Engineer: How does an antibody grip a patch of leucines and phenylalanines surrounded by charged side chains? The target is an excisionase family DNA binding domain-containing protein from Thermus.

Target sequence: MPGELLTTEEVAKRLKISVFFVRRKIREGALPAIKLGKEWRVREEDLDLFLARFSKSPLADTAKESQ

Starting antibody Fv: VH: QVQLVQSGAEVKKPGSSVKVSCKASGGTDNNYIFSWVRQAPGQGLEWMGWIINVFQKANYAQKFQGRVIITADESSNTAYMELNSLKSEDTAVYYCAKDFLVIYDKEQSTFFLVIEIWGQGTMVTVSS VL: DIVLTQTPLSLPVSLGDQASISCRSSQSLLNSNGNNLLHWYLQKPGQSPKLLIYKASNRASGVPDRFSGSGSGTDFTLKISRVEAEDLGVYFCSQTLREDSITFGAGTKLELK

Folding the sequences together gives this model.
């Protein structure tokens, strides 16, 4: 859903990874997030852009395949 | 252009372990997906597993589950493959490779990958 | 595991010939996003494999346009319009439909008559 905010636990669950690594990427500034009180929220589109870094041509391939 | 350089050839005895390294260079960032694939002399290709370095997320082929450990050091762009309890049939060239992500499928929580760039290979010989 | 069956296993050619290699999958390689997750590699003698075609029909960077891939689902073909000496070697198909089970075909050796 466009504009959806995900908790760090939701991101970790989707990617099947430890929440430790999600929080580390937020702290490093590599994964954009919004802090609401003590908790982080990640926009779904920012997660999609982060994953696109692993694509063959990240920006071009992401635009093509997001269709 | 990404290049992958692997550690040198090894000769091992049955029952021992081997750890092969693979260093990536020449990329625009430090986000790598590494695969390990082996090829016994005169034989085809056999995938062993992959790892997403920034997440330490590894998946293994069922045949190697419990014998192989794949790790990565994000700060040095280096992946490692350790194969335990070696037997003579483990004699092979071991390749690391860089994969790219075709797409992440949110409904199935699945990474669809393509093995793209291969290292030079590391010969591991297991003999008594 | 998804089994990939390549035919022929050996393909003798003369330079300039057209070559055609088949890869048949034990199950459909079409994923939920409409991608055929079937890829082609060339391994020249004494070298590492090199990606030629990904997702059935997309040429990898630097691969000449004499290489083309086609097919969908379970049946896939790699064609070389005019074989050159640098094309000799073993061709493998590979599938990545499942993230925990990547498999390869047995290979097709393209060699001079």
């Amino acid at each position: 859903m466009p504009g959806e905010l995900l908790t760090t636990e939701e991101v970790a669950k989707r990617l099947k990874i430890s929440v430790f690594f999600v929080r580390r990427k937020i702290r490093e500034g590599a994964l954009p997030a919004i802090k609401l009180g003590k908790e982080w929220r990640v926009r779904e589109e920012d997660l999609d852009l982060f994953l696109a870094r692993f694509s063959k041509s990240p920006l071009a391939d992401t635009a093509k395949e997001s269709q | 252009q990404v290049q992958l350089v692997q550690s040198g050839a090894e000769v091992k005895k049955p029952g021992s372990s081997v750890k092969v390294s693979c260093k990536a260079s020449g990329g625009t960032d430090n986000n790598y997906i590494f695969s390990w694939v082996r090829q016994a002399p005169g034989q085809g290709l056999e995938w062993m597993g992959w790892i997403i370095n920034v997440f330490q997320k590894a998946n293994y082929a069922q045949k190697f589950q419990g014998r192989v450990i794949i790790t990565a050091d994000e700060s040095s762009n280096t992946a490692y493959m350790e194969l335990n309890s070696l037997k003579s049939e483990d004699t092979a060239v071991y390749y690391c490779a860089k994969d790219f992500l075709v797409i992440y499928d949110k409904e199935q929580s699945t990474f669809f990958l393509v093995i793209e760039i291969w290292g030079q290979g590391t010969m591991v010989t297991v003999s008594s | 595991d998804i089994v990939l069956t390549q035919t022929p296993l050996s393909l003798p050619v003369s330079l300039g010939d057209q070559a055609s290699i088949s890869c048949r999958s034990s199950q459909s390689l079409l994923n939920s996003n409409g991608n055929n997750l079937l890829h082609w590699y060339l391994q020249k003698p004494g070298q590492s494999p090199k990606l030629l075609i990904y997702k059935a029909s997309n040429r990898a960077s630097g691969v000449p346009d004499r290489f083309s891939g086609s097919g969908s689902g379970t049946d896939f073909t790699l064609k070389i319009s005019r074989v050159e000496a640098e094309d000799l070697g073993v061709y493998f198909c590979s599938q990545t439909l499942r993230e925990d089970s990547i498999t390869f075909g047995a290979g097709t050796k393209l060699e001079l008559k």

Analyst: It has to cover the greasy surface while leaving the charges paired or in water. Structures and outcomes here all come from computation, with nothing measured in a lab. Residues are numbered sequentially along each chain, not by an antibody scheme.

Engineer: What does heavy Leu101→Val, in CDR-H3, do?

Analyst: It is expected to hurt. Leucine rests against target Leu51 and Phe54, and its backbone hydrogen-bonds to that of Phe54. Valine cannot be placed reliably; being shorter, it may fall short of that surface.

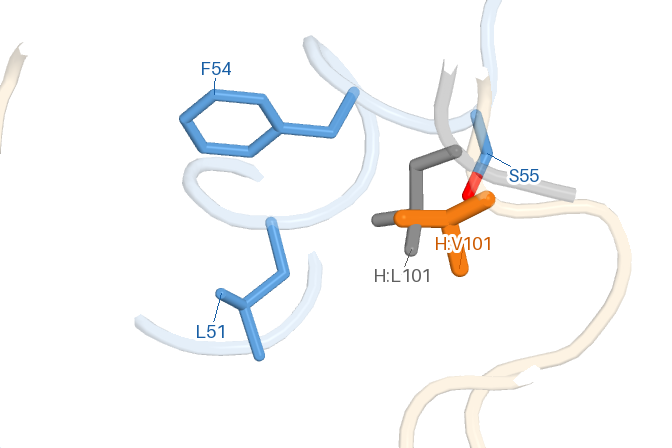
Heavy Leu101→Val, with the old side chain gray, the new one orange, and target Leu51, Phe54 and Ser55 blue. Here and below, any dashes link polar atoms that lie close in one sampled model; the discussion ignores those that don't recur across predictions.

Engineer: And heavy Tyr32→Met with heavy Ile103→Tyr?

Analyst: Computed binding goes down. Tyr32, in CDR-H1, only grazes target Phe54, and Ile103, in CDR-H3, has no lasting contact. Neither replacement has a dependable position, so the contacts don't explain the loss.

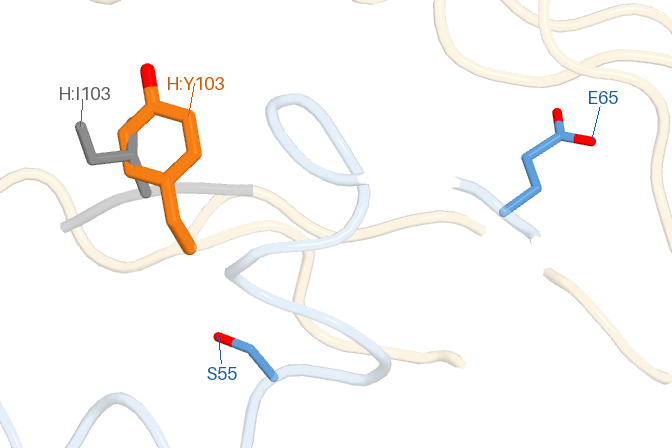
Heavy Ile103→Tyr with target Ser55 and Glu65.

Engineer: What about heavy Leu101→Tyr?

Analyst: It is predicted to bind far worse. Its placement is uncertain, but a large ring tipped with a hydroxyl may not fit where leucine meets target Leu51 and Phe54.

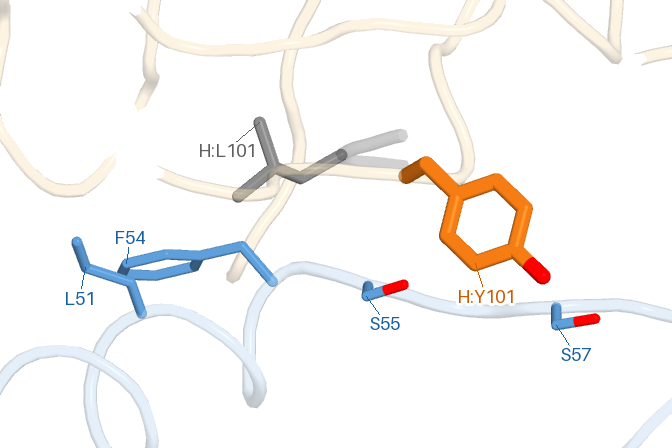
Heavy Leu101→Tyr with target Leu51, Phe54, Ser55 and Ser57.

Engineer: Next door, heavy Phe100→Trp?

Analyst: That substitution is expected to hurt. Phenylalanine lies along target Ser55 and Lys56. Tryptophan has no trustworthy pose, and its extra bulk may be awkward beside that loop.

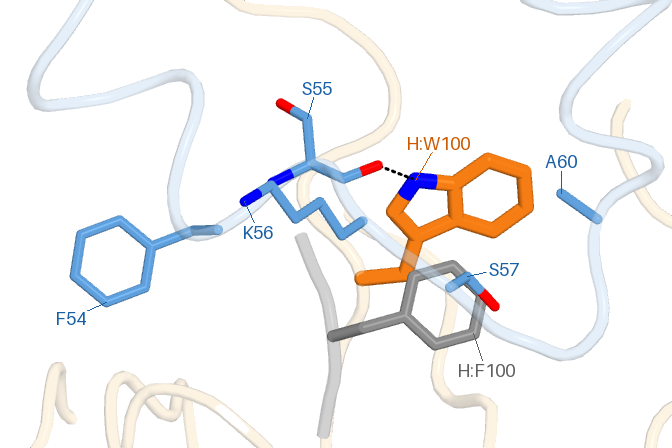
Heavy Phe100→Trp with target Phe54, Ser55, Lys56 and Ser57.

Engineer: How does heavy Leu101→Asn fare?

Analyst: Computed binding goes down sharply. Asparagine, whose position is unresolved, is near leucine's size but polar. Burying its amide against target Leu51 and Phe54 would probably cost hydrogen bonds to water.

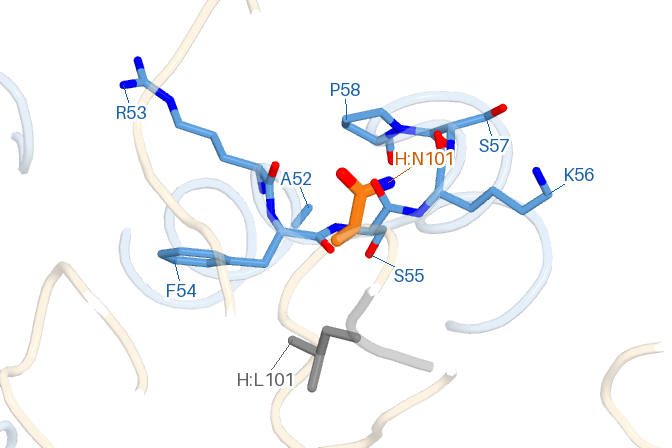
Heavy Leu101→Asn, overlaid on the earlier design's pose, with target Ala52 through Pro58.

Engineer: Suppose heavy Leu101→Val comes with heavy Tyr104→Pro.

Analyst: The pair is predicted to bind far worse, and neither new residue is placed with confidence. Tyr104, in CDR-H3, touches target Arg14, Leu15 and Leu51 and hydrogen-bonds to the Arg14 backbone. Valine alone costs less, so proline probably adds harm by removing the aromatic ring or bending the loop.

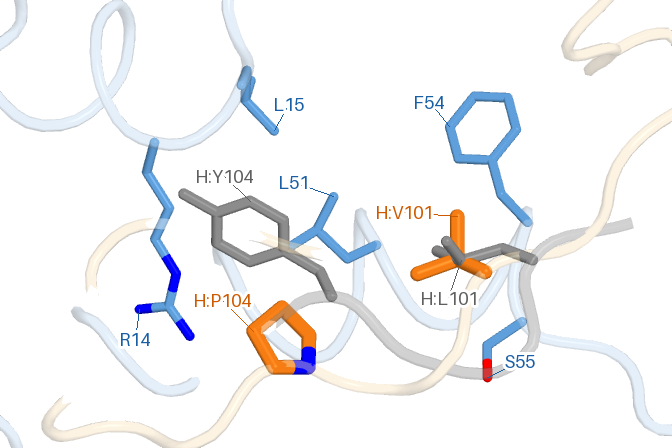
Heavy Leu101→Val and Tyr104→Pro with target Arg14, Leu15, Leu51 and Phe54.

Engineer: And heavy Leu101→Phe?

Analyst: It is expected to hurt badly. Phenylalanine is hydrophobic too, yet finds no clear seat on target Leu51 and Phe54. That suggests leucine's shape matters as well as its greasiness.

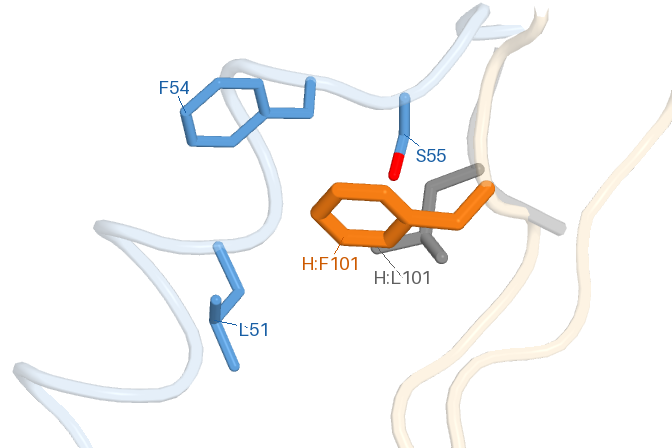
Heavy Leu101→Phe with target Leu51, Phe54 and Ser55.

Engineer: What happens with heavy Lys57→Glu plus heavy Ile103→Arg?

Analyst: Computed binding drops a long way. Lys57, in CDR-H2, leans on target Ile17, while Ile103 has no regular partner. Both substitutions change charge and neither is reliably positioned, so the blame can't be divided.

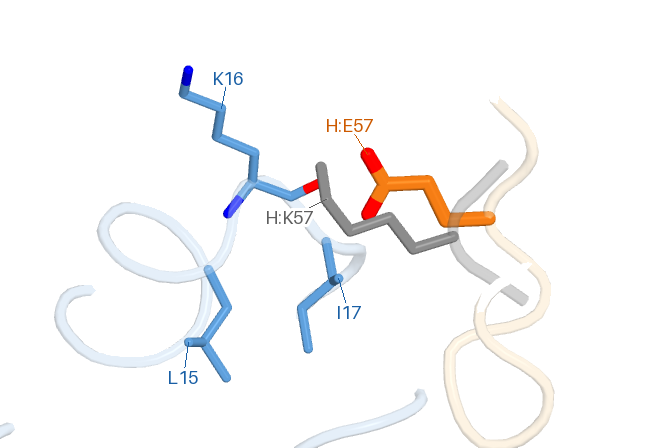
Heavy Lys57→Glu, overlaid on the earlier design's pose, with target Leu15, Lys16 and Ile17.

Engineer: Heavy Leu101→Ile together with light Tyr54→Trp?

Analyst: That design is predicted to bind worse. Light Tyr54 is a framework residue touching target Lys56, and the new contacts are uncertain at both positions. Isoleucine's branch near the backbone might fit target Leu51 and Phe54 poorly, but the tryptophan could also be responsible.

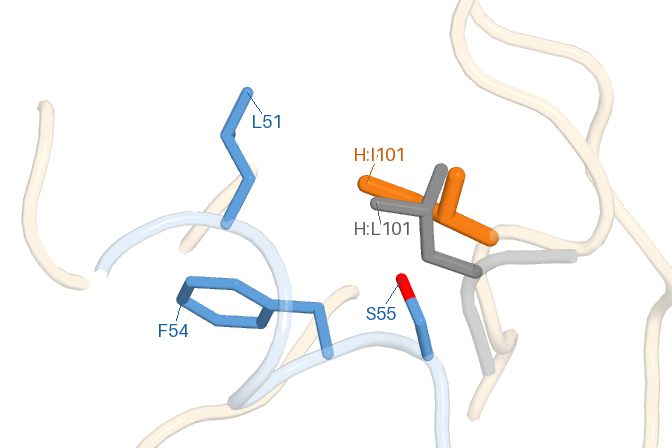
Heavy Leu101→Ile with target Leu51, Phe54 and Ser55.

Engineer: What of heavy Phe55→Ser, in CDR-H2?

Analyst: It is expected to hurt greatly. The ring nestles among target Leu15, Ile17 and Phe50. Serine has no settled position and is presumably too small and polar to cover that cluster. The starting design remains the running best.

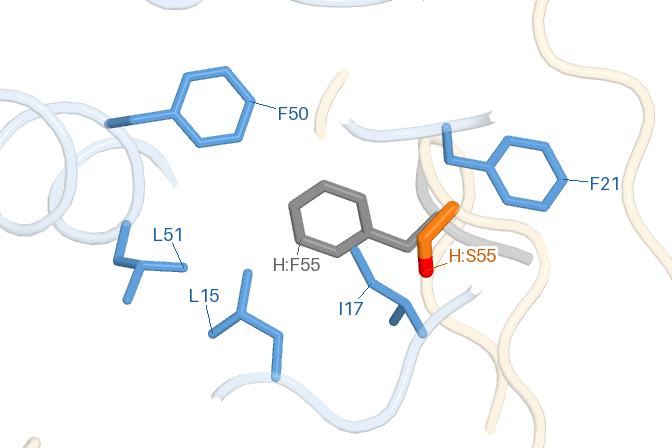
Heavy Phe55→Ser, overlaid on the earlier design's pose, with target Leu15, Ile17, Phe21 and Phe50.

Engineer: And heavy Tyr104→Trp?

Analyst: Computed binding goes up, and this becomes the running best. Tryptophan gives up the hydrogen bond to target Arg14 but still touches Arg14, Leu15 and Leu51, so its broader ring may more than compensate. Elsewhere, target Lys56 leaves heavy Phe100 and light Tyr54, gaining a salt bridge with heavy Asp29 and a hydrogen bond from heavy Lys98 to its backbone.

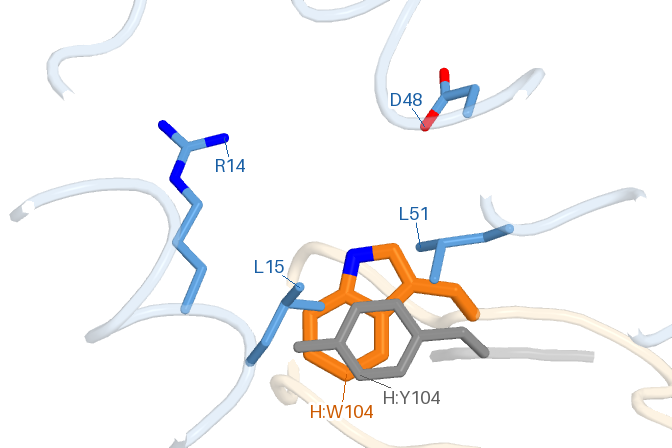
Heavy Tyr104→Trp with target Arg14, Leu15, Asp48 and Leu51.

Engineer: On that background, heavy Glu116→Leu with heavy Ile117→Leu?

Analyst: This step is expected to hurt severely. In the running best, these CDR-H3 residues meet a target loop: Glu116 hydrogen-bonds to its Ser57, and Ile117 touches its Pro58 and Leu59. Neither leucine is placed reliably. Losing the polar bond, altering the packing, or both could be the cause.

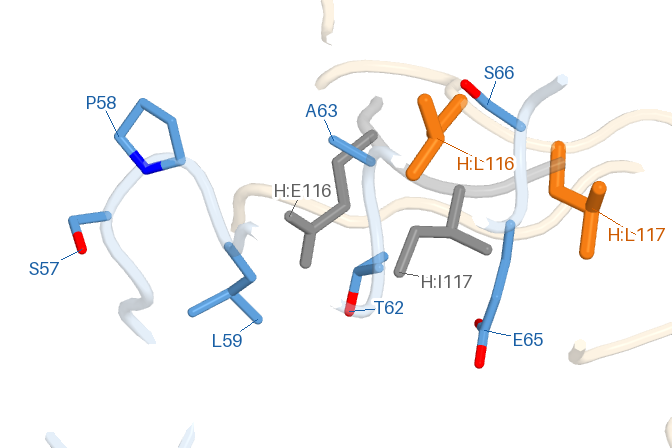
Heavy Glu116→Leu and Ile117→Leu with target Ser57, Pro58 and Leu59.

Engineer: How about heavy Asn31→Pro, in CDR-H1?

Analyst: It is predicted to bind much worse. Asparagine sits against target Arg53 and Phe54. Proline's pose is unclear, but it restricts the backbone and removes an amide hydrogen, which may distort the loop.

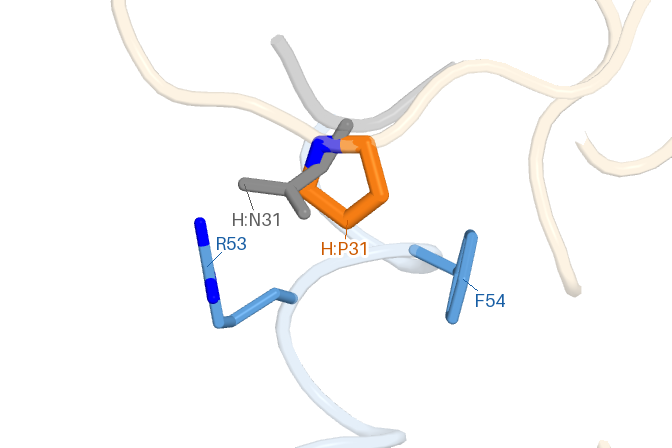
Heavy Asn31→Pro with target Arg53 and Phe54.

Engineer: And light Ala60→Asp, in CDR-L2?

Analyst: It is expected to help, and joins heavy Trp104 in the running best. Alanine merely brushes target Leu59, whereas aspartate forms a salt bridge with target Lys56. That lysine trades heavy Asp29 and Lys98 for a bridge with heavy Glu116 and renewed contact with heavy Phe100. Two acids around one positive charge plausibly explain the gain.

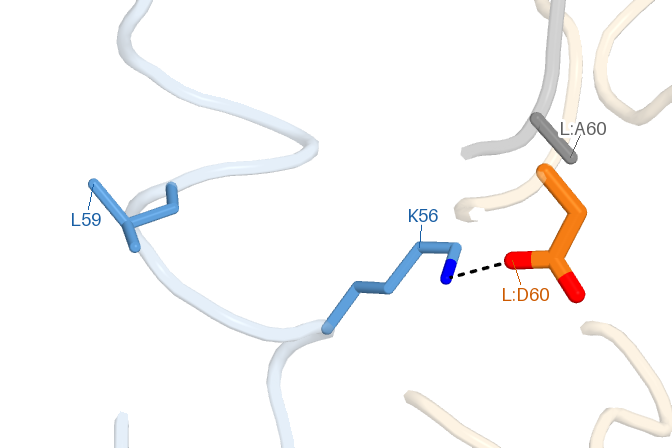
Light Ala60→Asp with target Lys56 and Leu59.

Engineer: What about heavy Asp29→Tyr with heavy Lys106→Thr?

Analyst: The pair is predicted to bind better, and both are carried forward. In CDR-H1, Asp29 hardly reaches target Arg53, while tyrosine lies against Arg53 and Pro58. In CDR-H3, Lys106's salt bridges with target Glu44 and Asp48 give way to threonine touching target Leu47.

Heavy Trp104 also leaves target Arg14, meets Ala52 and hydrogen-bonds to Asp48, perhaps because that acid is now free. Light Glu99 gains a salt bridge with target Lys16, while heavy Val54 loses target Phe50 and Phe54. Neither substitution can be credited alone.

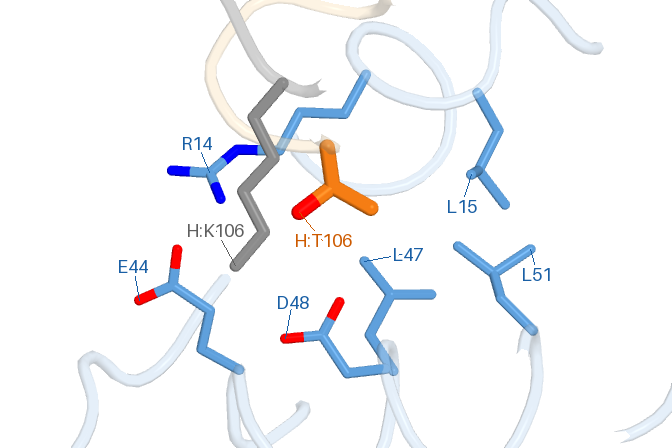
Heavy Lys106→Thr with target Glu44, Leu47, Asp48 and Leu51.

Engineer: And heavy Thr106→Asn?

Analyst: Computed binding goes down steeply. Asparagine loses target Leu47 and only skims Arg14 and Glu44, while heavy Trp104 loses target Asp48 and Ala52. Threonine's methyl group may seat the loop on Leu47 in a way that asparagine's amide cannot.

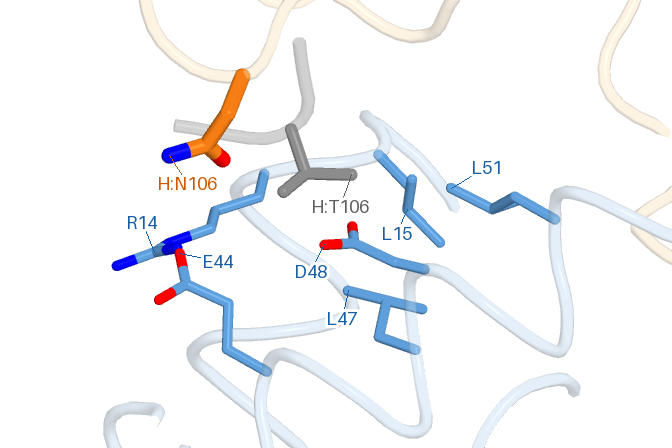
Heavy Thr106→Asn with target Arg14, Glu44, Leu47 and Asp48.

Engineer: Which design comes out best overall?

Analyst: The one carrying heavy Asp29→Tyr, Tyr104→Trp and Lys106→Thr, plus light Ala60→Asp. It is predicted to bind far better than the start, with a confidently modelled interface.

Its sequence: VH: QVQLVQSGAEVKKPGSSVKVSCKASGGTYNNYIFSWVRQAPGQGLEWMGWIINVFQKANYAQKFQGRVIITADESSNTAYMELNSLKSEDTAVYYCAKDFLVIWDTEQSTFFLVIEIWGQGTMVTVSS VL: DIVLTQTPLSLPVSLGDQASISCRSSQSLLNSNGNNLLHWYLQKPGQSPKLLIYKASNRDSGVPDRFSGSGSGTDFTLKISRVEAEDLGVYFCSQTLREDSITFGAGTKLELK

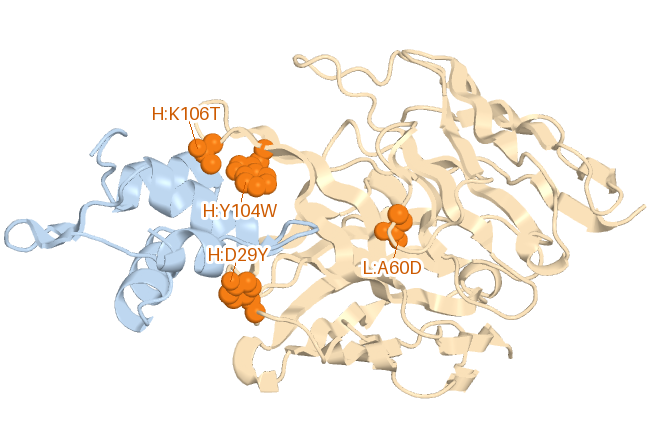
The whole final complex, with the target pale blue, the binder pale orange and side chains that differ from the start as orange spheres.

Engineer: So what does this target want from a binder?

Analyst: The predictions favor a closely fitted hydrophobic core: leucine at heavy 101 against target Leu51 and Phe54, phenylalanine at heavy 55 on target Leu15, Ile17 and Phe50, and tryptophan at heavy 104 covering target Leu51 while hydrogen-bonding to Asp48.

Around that core, they favor acids facing the target's lysines, particularly light Asp60 and heavy Glu116 at target Lys56, with heavy Phe100 alongside. Heavy Tyr29 and Thr106 are favored as a pair, extending the packing to target Pro58 and Leu47.

On the heavy chain, they argue against smaller, polar or aromatic replacements at 101, serine at 55, tryptophan at 100, asparagine at 106, proline at 31 and probably 104, and paired leucines at 116 and 117.